Q: A single tryptophan sits among arginines and tyrosines at this site on gamma-glutamylcyclotransferase from Agaricales. What would a minibinder need to fit there?

The target sequence is: MESSSVERSRPMYFAYGSNLWLDQMRRRCPDSVLRGVGILRDWKWIITDRGYANIVPSPGDLVYGLVFDLSKSDEDTLDVYENVPIAYEKEYKAVEFGPLDTKSSSALEEVLIYIDHIRVTENKPKHEYIHRINRGIEDGIKHGVPESYFEKYFRSFIPADSANNAP

The starting binder is: QRRSGSRRSRRRRIRRLIRRIRQYYRLYRRALRAGNRDDAIHIAGNIELLIDVLARARTGDDDDDDFDR

Predicted structure:
């Protein structure tokens, strides 16, 4: 059967934006399996003038992400949500990958990342995106992304919503 | 590369953009029917981007063409 021997070499997917929210990820990518946490060094998380997340080269900075196995069907669905290639393009980059607490074994893994090469200027988030990112921050912390990472890079764009905006 | 051959390439680009907008609109409606409001809003944002790209392509602004590369 053609699918089992070839398609299993598919790179894992590195989520850094609203797909940190596991409920959203589960709805979009029902075959996905969370494998751990990745770190992409010398890049920085921003909100662009489209009001959504991007990452841009930035020596000395870093981006944390959650790393998933995807089926081919999952990846095809993500390409639609990421409006490839108009909004984002697919890139393959080495990240430091491992489960929490096994940092000494973190090897570089080549992962799929969706990056916008055009919109690289910082701006405010779309209103609807704020709640999705806050859910993603919660899930990231639960799975080993340091809270200090989100405080340093996200909070200047994304206000916390627990104090004022529970629907 | 600017002017030569660009008229026919521009028309193909415009047609592809219109088809893509229609496809995303169908996905938007499907997300709404499924009660998936977050996805519907996200897809609507992508439709807005495609409409902006289409508008610039129709005015002949070739500098805004990044999907045809």
């Amino acid at each position: 059967m053609e699918s089992s021997s070839v398609e299993r070499s598919r790179p894992m997917y590195f989520a850094y934006g609203s797909n940190l929210w596991l409920d959203q990820m589960r709805r979009r990518c029902p075959d996905s399996v969370l494998r751990g946490v990745g770190i992409l060094r010398d890049w920085k998380w921003i909100i662009t003038d489209r009001g959504y997340a991007n990452i841009v080269p930035s020596p000395g900075d870093l981006v944390y992400g959650l790393v998933f196995d995807l089926s081919k069907s999952d990846e095809d669905t993500l390409d639609v949500y990421e409006n490839v290639p108009i909004a984002y393009e697919k890139e393959y980059k080495a990240v430091e990958f491992g489960p929490l607490d096994t940092k000494s074994s973190s090897a570089l893994e080549e992962v799929l990342i969706y990056i916008d090469h055009i919109r690289v200027t910082e701006n405010k988030p779309k209103h609807e995106y704020i709640h999705r990112i806050n859910r993603g921050i919660e899930d990231g912390i639960k799975h080993g992304v340091p809270e200090s990472y989100f405080e340093k890079y996200f909070r200047s764009f994304i206000p916390a919503d627990s104090a004022n905006n529970a629907p | 590369q600017r002017r030569s051959g660009s008229r026919r390439s521009r028309r193909r680009r415009i047609r592809r953009l219109i088809r893509r907008i229609r496809q995303y609109y169908r996905l938007y409606r499907r997300a709404l029917r499924a009660g998936n409001r977050d996805d519907a809003i996200h897809i609507a944002g992508n439709i807005e981007l495609l409409i902006d790209v289409l508008a610039r392509a129709r005015t002949g602004d070739d500098d805004d063409d990044d999907f045809d590369r």

A: Two binder helices face the site. Each round alters the parent, the best binder so far, and is compared with it. All structures and effects come from modelling, and none has been checked by experiment.

Q: What do p.Asp39Gln, p.Asn46Gln and p.Asp66Phe do together? In helix 2, Asp39 forms a salt bridge with target Arg28 and hydrogen-bonds to target Tyr81, while Asn46 bonds to that tyrosine's backbone and lies against target Asn83. Loop residue Asp66 has no steady partner.

A: Predicted affinity decreases sharply. No reliable pose emerges, so the loss cannot be traced to one substitution.

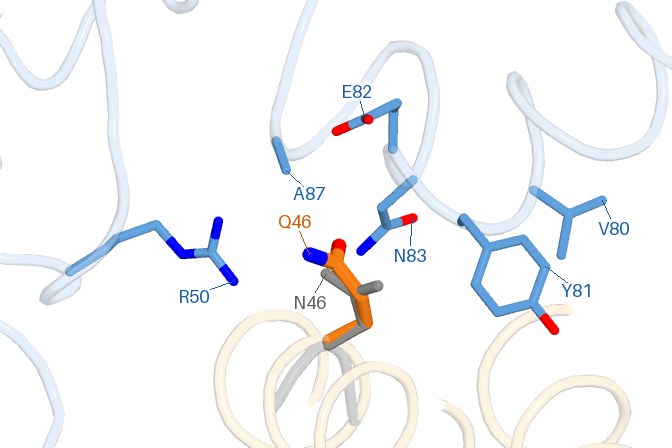
p.Asn46Gln is overlaid on the parent's pose near target Tyr81 and Asn83, with the old side chain gray, the new one orange and target residues blue. Throughout, dashed lines are the polar contacts of just the one model drawn; the discussion ignores those that don't recur across predictions.

Q: And p.Asn46Tyr alone, at that same contact with target Tyr81 and Asn83?

A: Predicted affinity is lower. The tyrosine keeps the backbone bond and touches target Arg50, Tyr81, Glu82, Asn83 and Ala87. Despite that reach, the position may suit a smaller side chain.

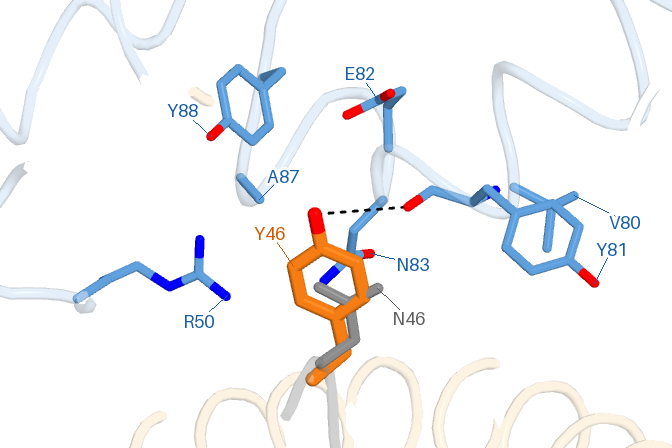
p.Asn46Tyr is shown with target Arg50, Tyr81, Glu82, Asn83 and Ala87.

Q: His42 in helix 2 also bonds to the backbone of target Tyr81. What about p.His42Thr?

A: This is expected to enhance affinity, and the variant becomes the parent. Threonine hydrogen-bonds to target Arg28 and Arg132 instead, its small hydroxyl group probably making a good acceptor for both.

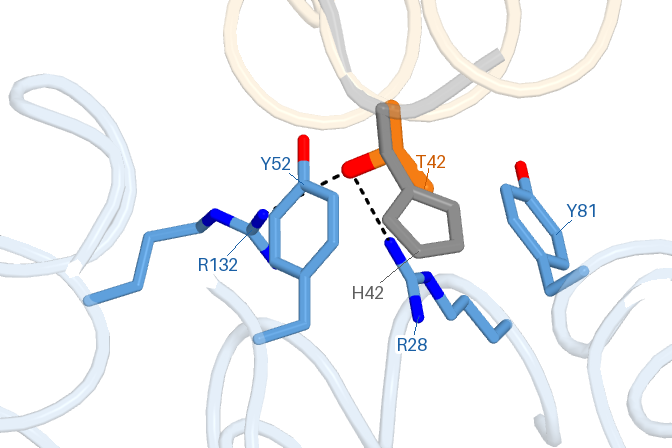
p.His42Thr is shown with target Arg28, Tyr81 and Arg132.

Q: In helix 1, Arg20 bonds to target Asn83 and the backbone of target Val84. How does p.Arg20Leu fare?

A: Predicted affinity decreases. Leucine makes no lasting contact, presumably because it lacks the reach and the hydrogen-bond donors to engage this loop.

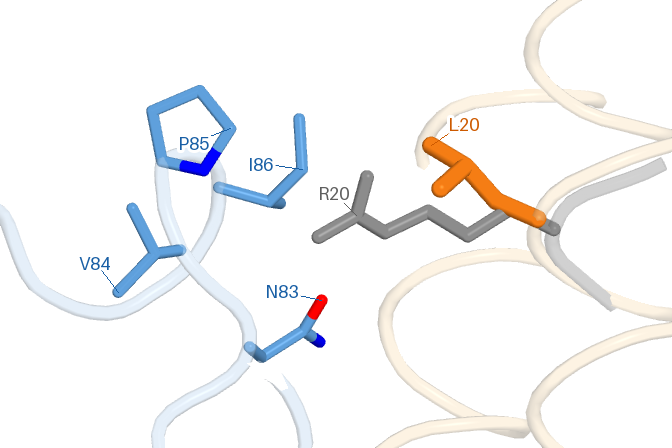
p.Arg20Leu is shown beside target Asn83 and Val84.

Q: Tyr24, one turn along, rests against target Val80 and Asn83, bonding to the former's backbone and to the latter. What does p.Tyr24Phe do?

A: Predicted affinity is far lower. The ring still packs, but both hydrogen bonds vanish, and binder Asn36 loses touch with target Arg27. The hydroxyl appears to anchor the helix.

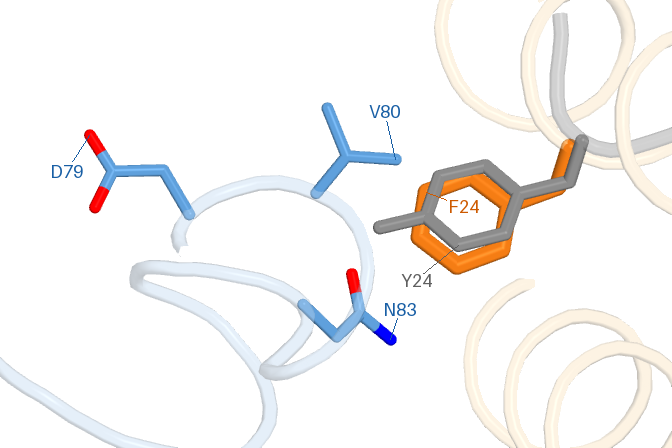
p.Tyr24Phe is shown with target Val80 and Asn83.

Q: What about p.Arg13Val, at a helix 1 position without a steady target contact?

A: Predicted affinity is about the same, and the parent stays. Valine finds no partner either.

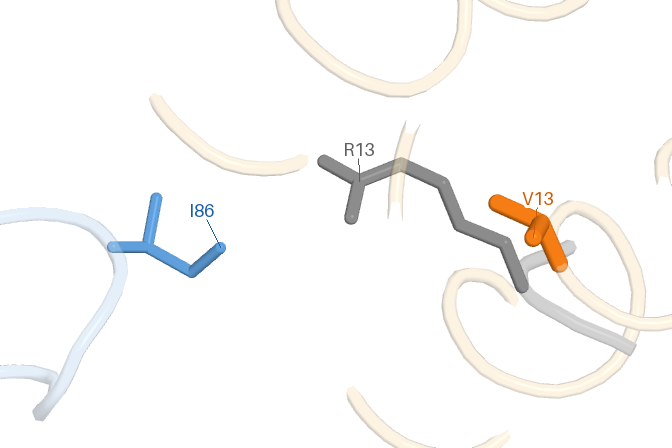
p.Arg13Val is shown with target Ile86.

Q: Asp38 in helix 2 lies against target Trp21 and Arg132. How does p.Asp38Gln compare?

A: It is expected to reduce affinity. Glutamine touches the same residues, so the contacts leave the drop unexplained.

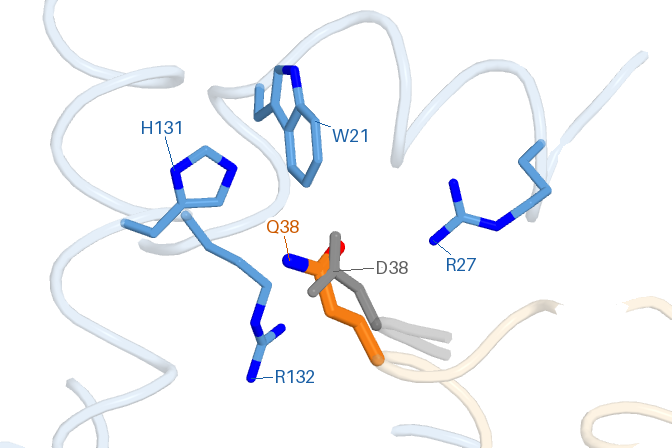
p.Asp38Gln is shown with target Trp21 and Arg132.

Q: Gln23 in helix 1 only grazes target Val80. What happens with p.Gln23Phe?

A: Predicted affinity increases, and the substitution is carried forward. The ring settles against that valine, likely covering a hydrophobic surface better than glutamine can.

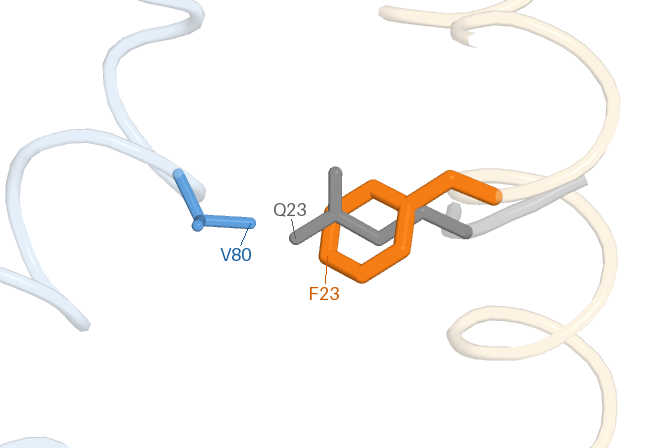
p.Gln23Phe is shown beside target Val80.

Q: Consider p.Ile41Asn, p.Gly45Ser and p.Leu50Thr, all in helix 2. Ile41 contacts target Glu128, Gly45 brushes target Arg50, and binder Leu50 rests on target Ile86.

A: Predicted affinity is higher, so all three enter the parent. Asn41 still meets target Glu128, Ser45 bonds to target Arg50 and packs against target Tyr52, and Thr50 bonds to target Asn83. The added hydrogen bonds plausibly help, though no substitution can be credited alone.

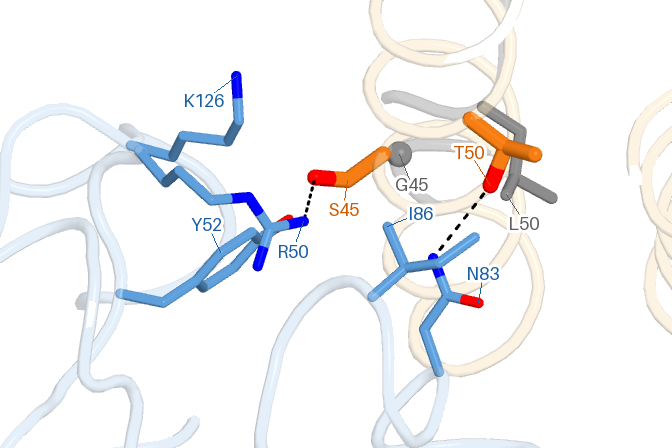
p.Leu50Thr and p.Gly45Ser are shown with target Arg50, Tyr52, Asn83 and Ile86.

Q: Asp65, in a loop, has no regular contact with the target. Does p.Asp65Val matter?

A: Predicted affinity barely moves, and the valine is not kept. It too stays clear of the interface.

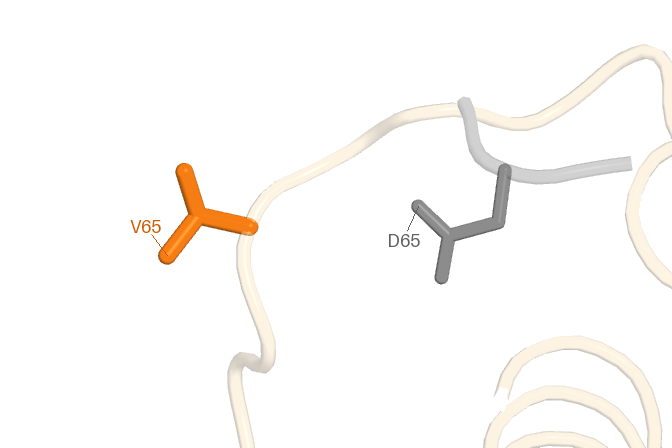
p.Asp65Val is shown with the old binder overlaid on the new pose and no target residue close enough to draw.

Q: What about p.Arg8Ala, p.Arg20Lys and p.Thr59Ala? Arg8 in helix 1 and Thr59 in helix 2 lack steady partners, while Arg20 has its two hydrogen bonds and now also touches target Ile86.

A: Predicted affinity is essentially unchanged, so the parent stands. Neither alanine engages the target. Lysine loses the packing but keeps both bonds, suggesting that another long, positive donor can serve.

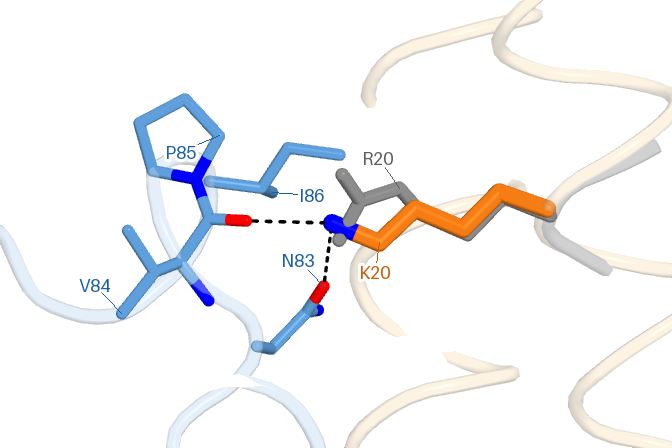
p.Arg20Lys is shown with target Asn83, Val84 and Ile86.

Q: How do p.Leu17Glu, p.Asp38Ser and p.Glu48Gln fare? Leu17 in helix 1 skims target Ile86, and Glu48 in helix 2 skims target Lys126. Asp38 lies against target Arg132, near the like charge of target Glu128.

A: They are expected to reduce affinity greatly. Glu17 still skims the isoleucine, Gln48 has no stable contact, and Ser38 keeps target Arg132 while bonding to target Arg27. A charge beside a hydrophobic residue may be costly, but these contacts do not explain so large a loss.

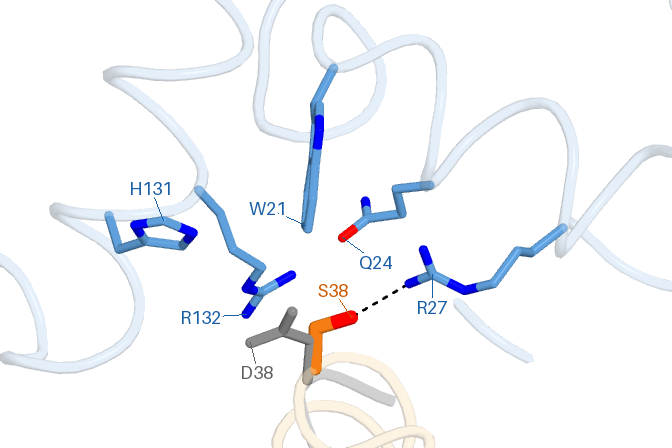
p.Asp38Ser is shown with target Trp21, Arg27 and Arg132.

Q: And p.Leu17Met, p.Arg20Asn and p.Leu49Met? Leu17 and Arg20 face the target's Asn83 to Ile86 loop as before, and Leu49 in helix 2 nestles against target Arg50, Ile86 and Ala87.

A: Predicted affinity decreases steeply. Met17 remains marginal, Asn20 only grazes target Val84, and Met49 loses target Arg50. Binder Tyr24 and Asp39 lose their bonds to target Val80 and Tyr81, respectively, while other contacts form with those residues. The interface seems to shift, perhaps partly because asparagine is too short at position 20.

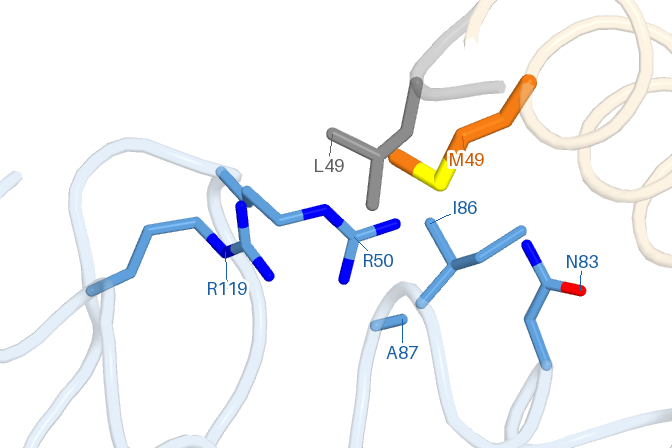
p.Leu49Met is shown with target Arg50, Ile86 and Ala87.

Q: What does p.Asp38Tyr do, where the aspartate meets target Arg132 close to target Glu128?

A: Predicted affinity is similar, and the aspartate stays. Tyrosine spreads across target Trp21, Glu128, His131 and Arg132. That packing may merely offset whatever aspartate contributes.

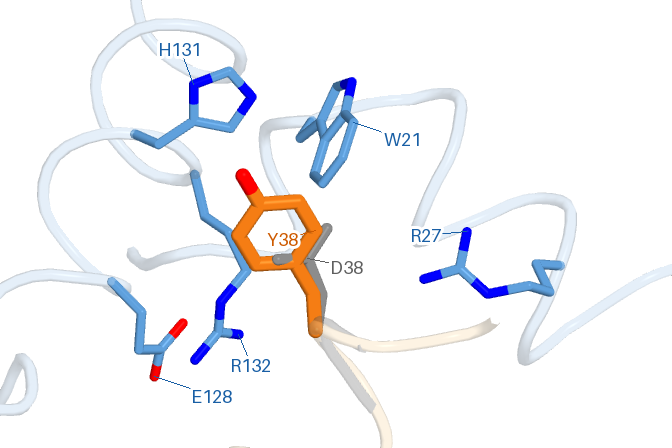
p.Asp38Tyr is shown with target Trp21, Glu128, His131 and Arg132.

Q: Take p.Arg20Glu, p.Asp38Glu and p.Val53Lys. Arg20 bonds to target Asn83 and Val84, Asp38 touches target Arg132, and Val53 in helix 2 just reaches target Ile86.

A: Here predicted affinity is lower. Glu38 packs against target Trp21 and Arg132 and forms a salt bridge with target Arg27, Lys53 lies on target Ile86, and binder Asn46 gains a bond to target Arg50. Glu20 loses both hydrogen bonds, which may outweigh those gains.

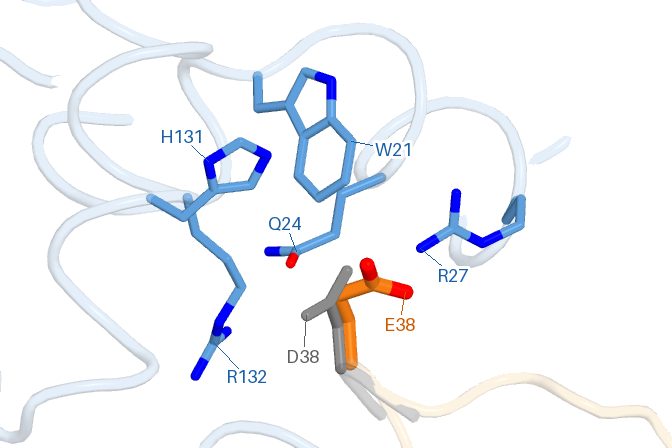
p.Asp38Glu is shown with target Trp21, Arg27 and Arg132.

Q: Asp39 now forms salt bridges with target Arg27 and Arg28, besides bonding to and packing against target Tyr81. What about p.Asp39Gln alone?

A: Predicted affinity decreases. Glutamine keeps the tyrosine contacts but neither salt bridge, so the negative charge probably matters.

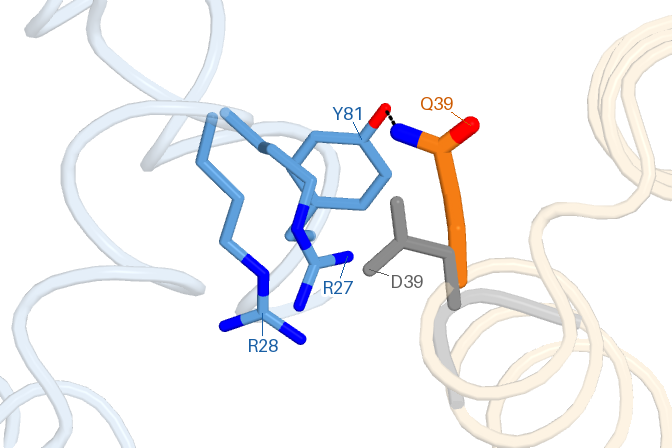
p.Asp39Gln is shown with target Arg27, Arg28 and Tyr81.

Q: What comes of p.Arg20Met, p.Glu48Leu and p.Leu49Asp? Arg20 bonds to target Asn83 and Val84, Glu48 grazes target Lys126, and Leu49 sits against target Arg50, Ile86 and Ala87.

A: Predicted affinity is much lower. Met20 touches only target Ile86, and Leu48 has no steady partner. Asp49 forms a salt bridge with target Arg50, while binder Ser45 loses its bond to that arginine. One ion pair apparently cannot replace the lost hydrogen bonds and hydrophobic packing.

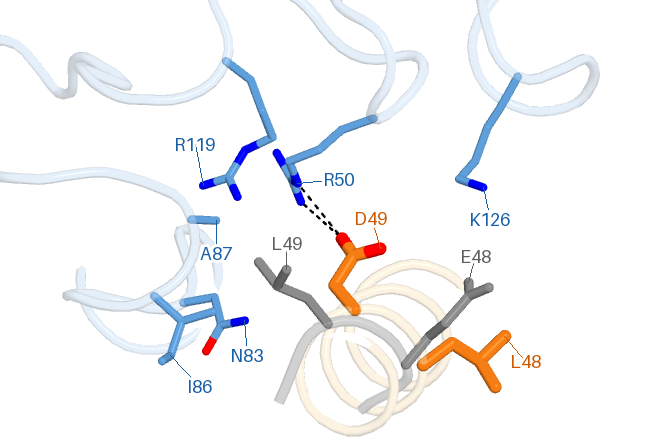
p.Leu49Asp and p.Glu48Leu are shown with target Arg50, Ile86, Ala87 and Lys126.

Q: Which design is best overall?

A: It carries p.Gln23Phe, p.Ile41Asn, p.His42Thr, p.Gly45Ser and p.Leu50Thr. Its interface is modelled with confidence, and its predicted affinity is far higher than the starting binder's.

Its sequence is: QRRSGSRRSRRRRIRRLIRRIRFYYRLYRRALRAGNRDDANTIASNIELTIDVLARARTGDDDDDDFDR

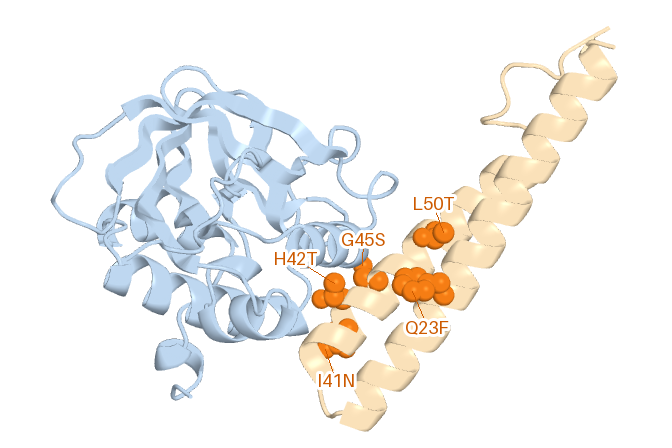
The whole complex shows the target in pale blue and the binder in pale orange, with side chains that differ from the start as orange spheres.

Q: What does this target want from a binder?

A: The predictions favor engaging the target's Val80 to Ala87 stretch and nearby arginines. On binder helix 1, that means a long, positive donor at 20, a hydrophobic ring at 23 and tyrosine's hydroxyl at 24. On helix 2, they favor a negative charge at 39, a small hydroxyl at 42 and asparagine at 46. Ile43 packs against target Tyr81, and Leu49 covers target Ile86 and Ala87, although neither is varied alone. Asn41, Ser45 and Thr50 are supported only as a set.

The predictions argue against removing the hydrogen bonds at 20 or 24, neutralizing 39, enlarging 46 or placing glutamine at 38. Extra contacts alone do not guarantee a gain, and the substitutions away from the interface, at 13 and 65, make little difference.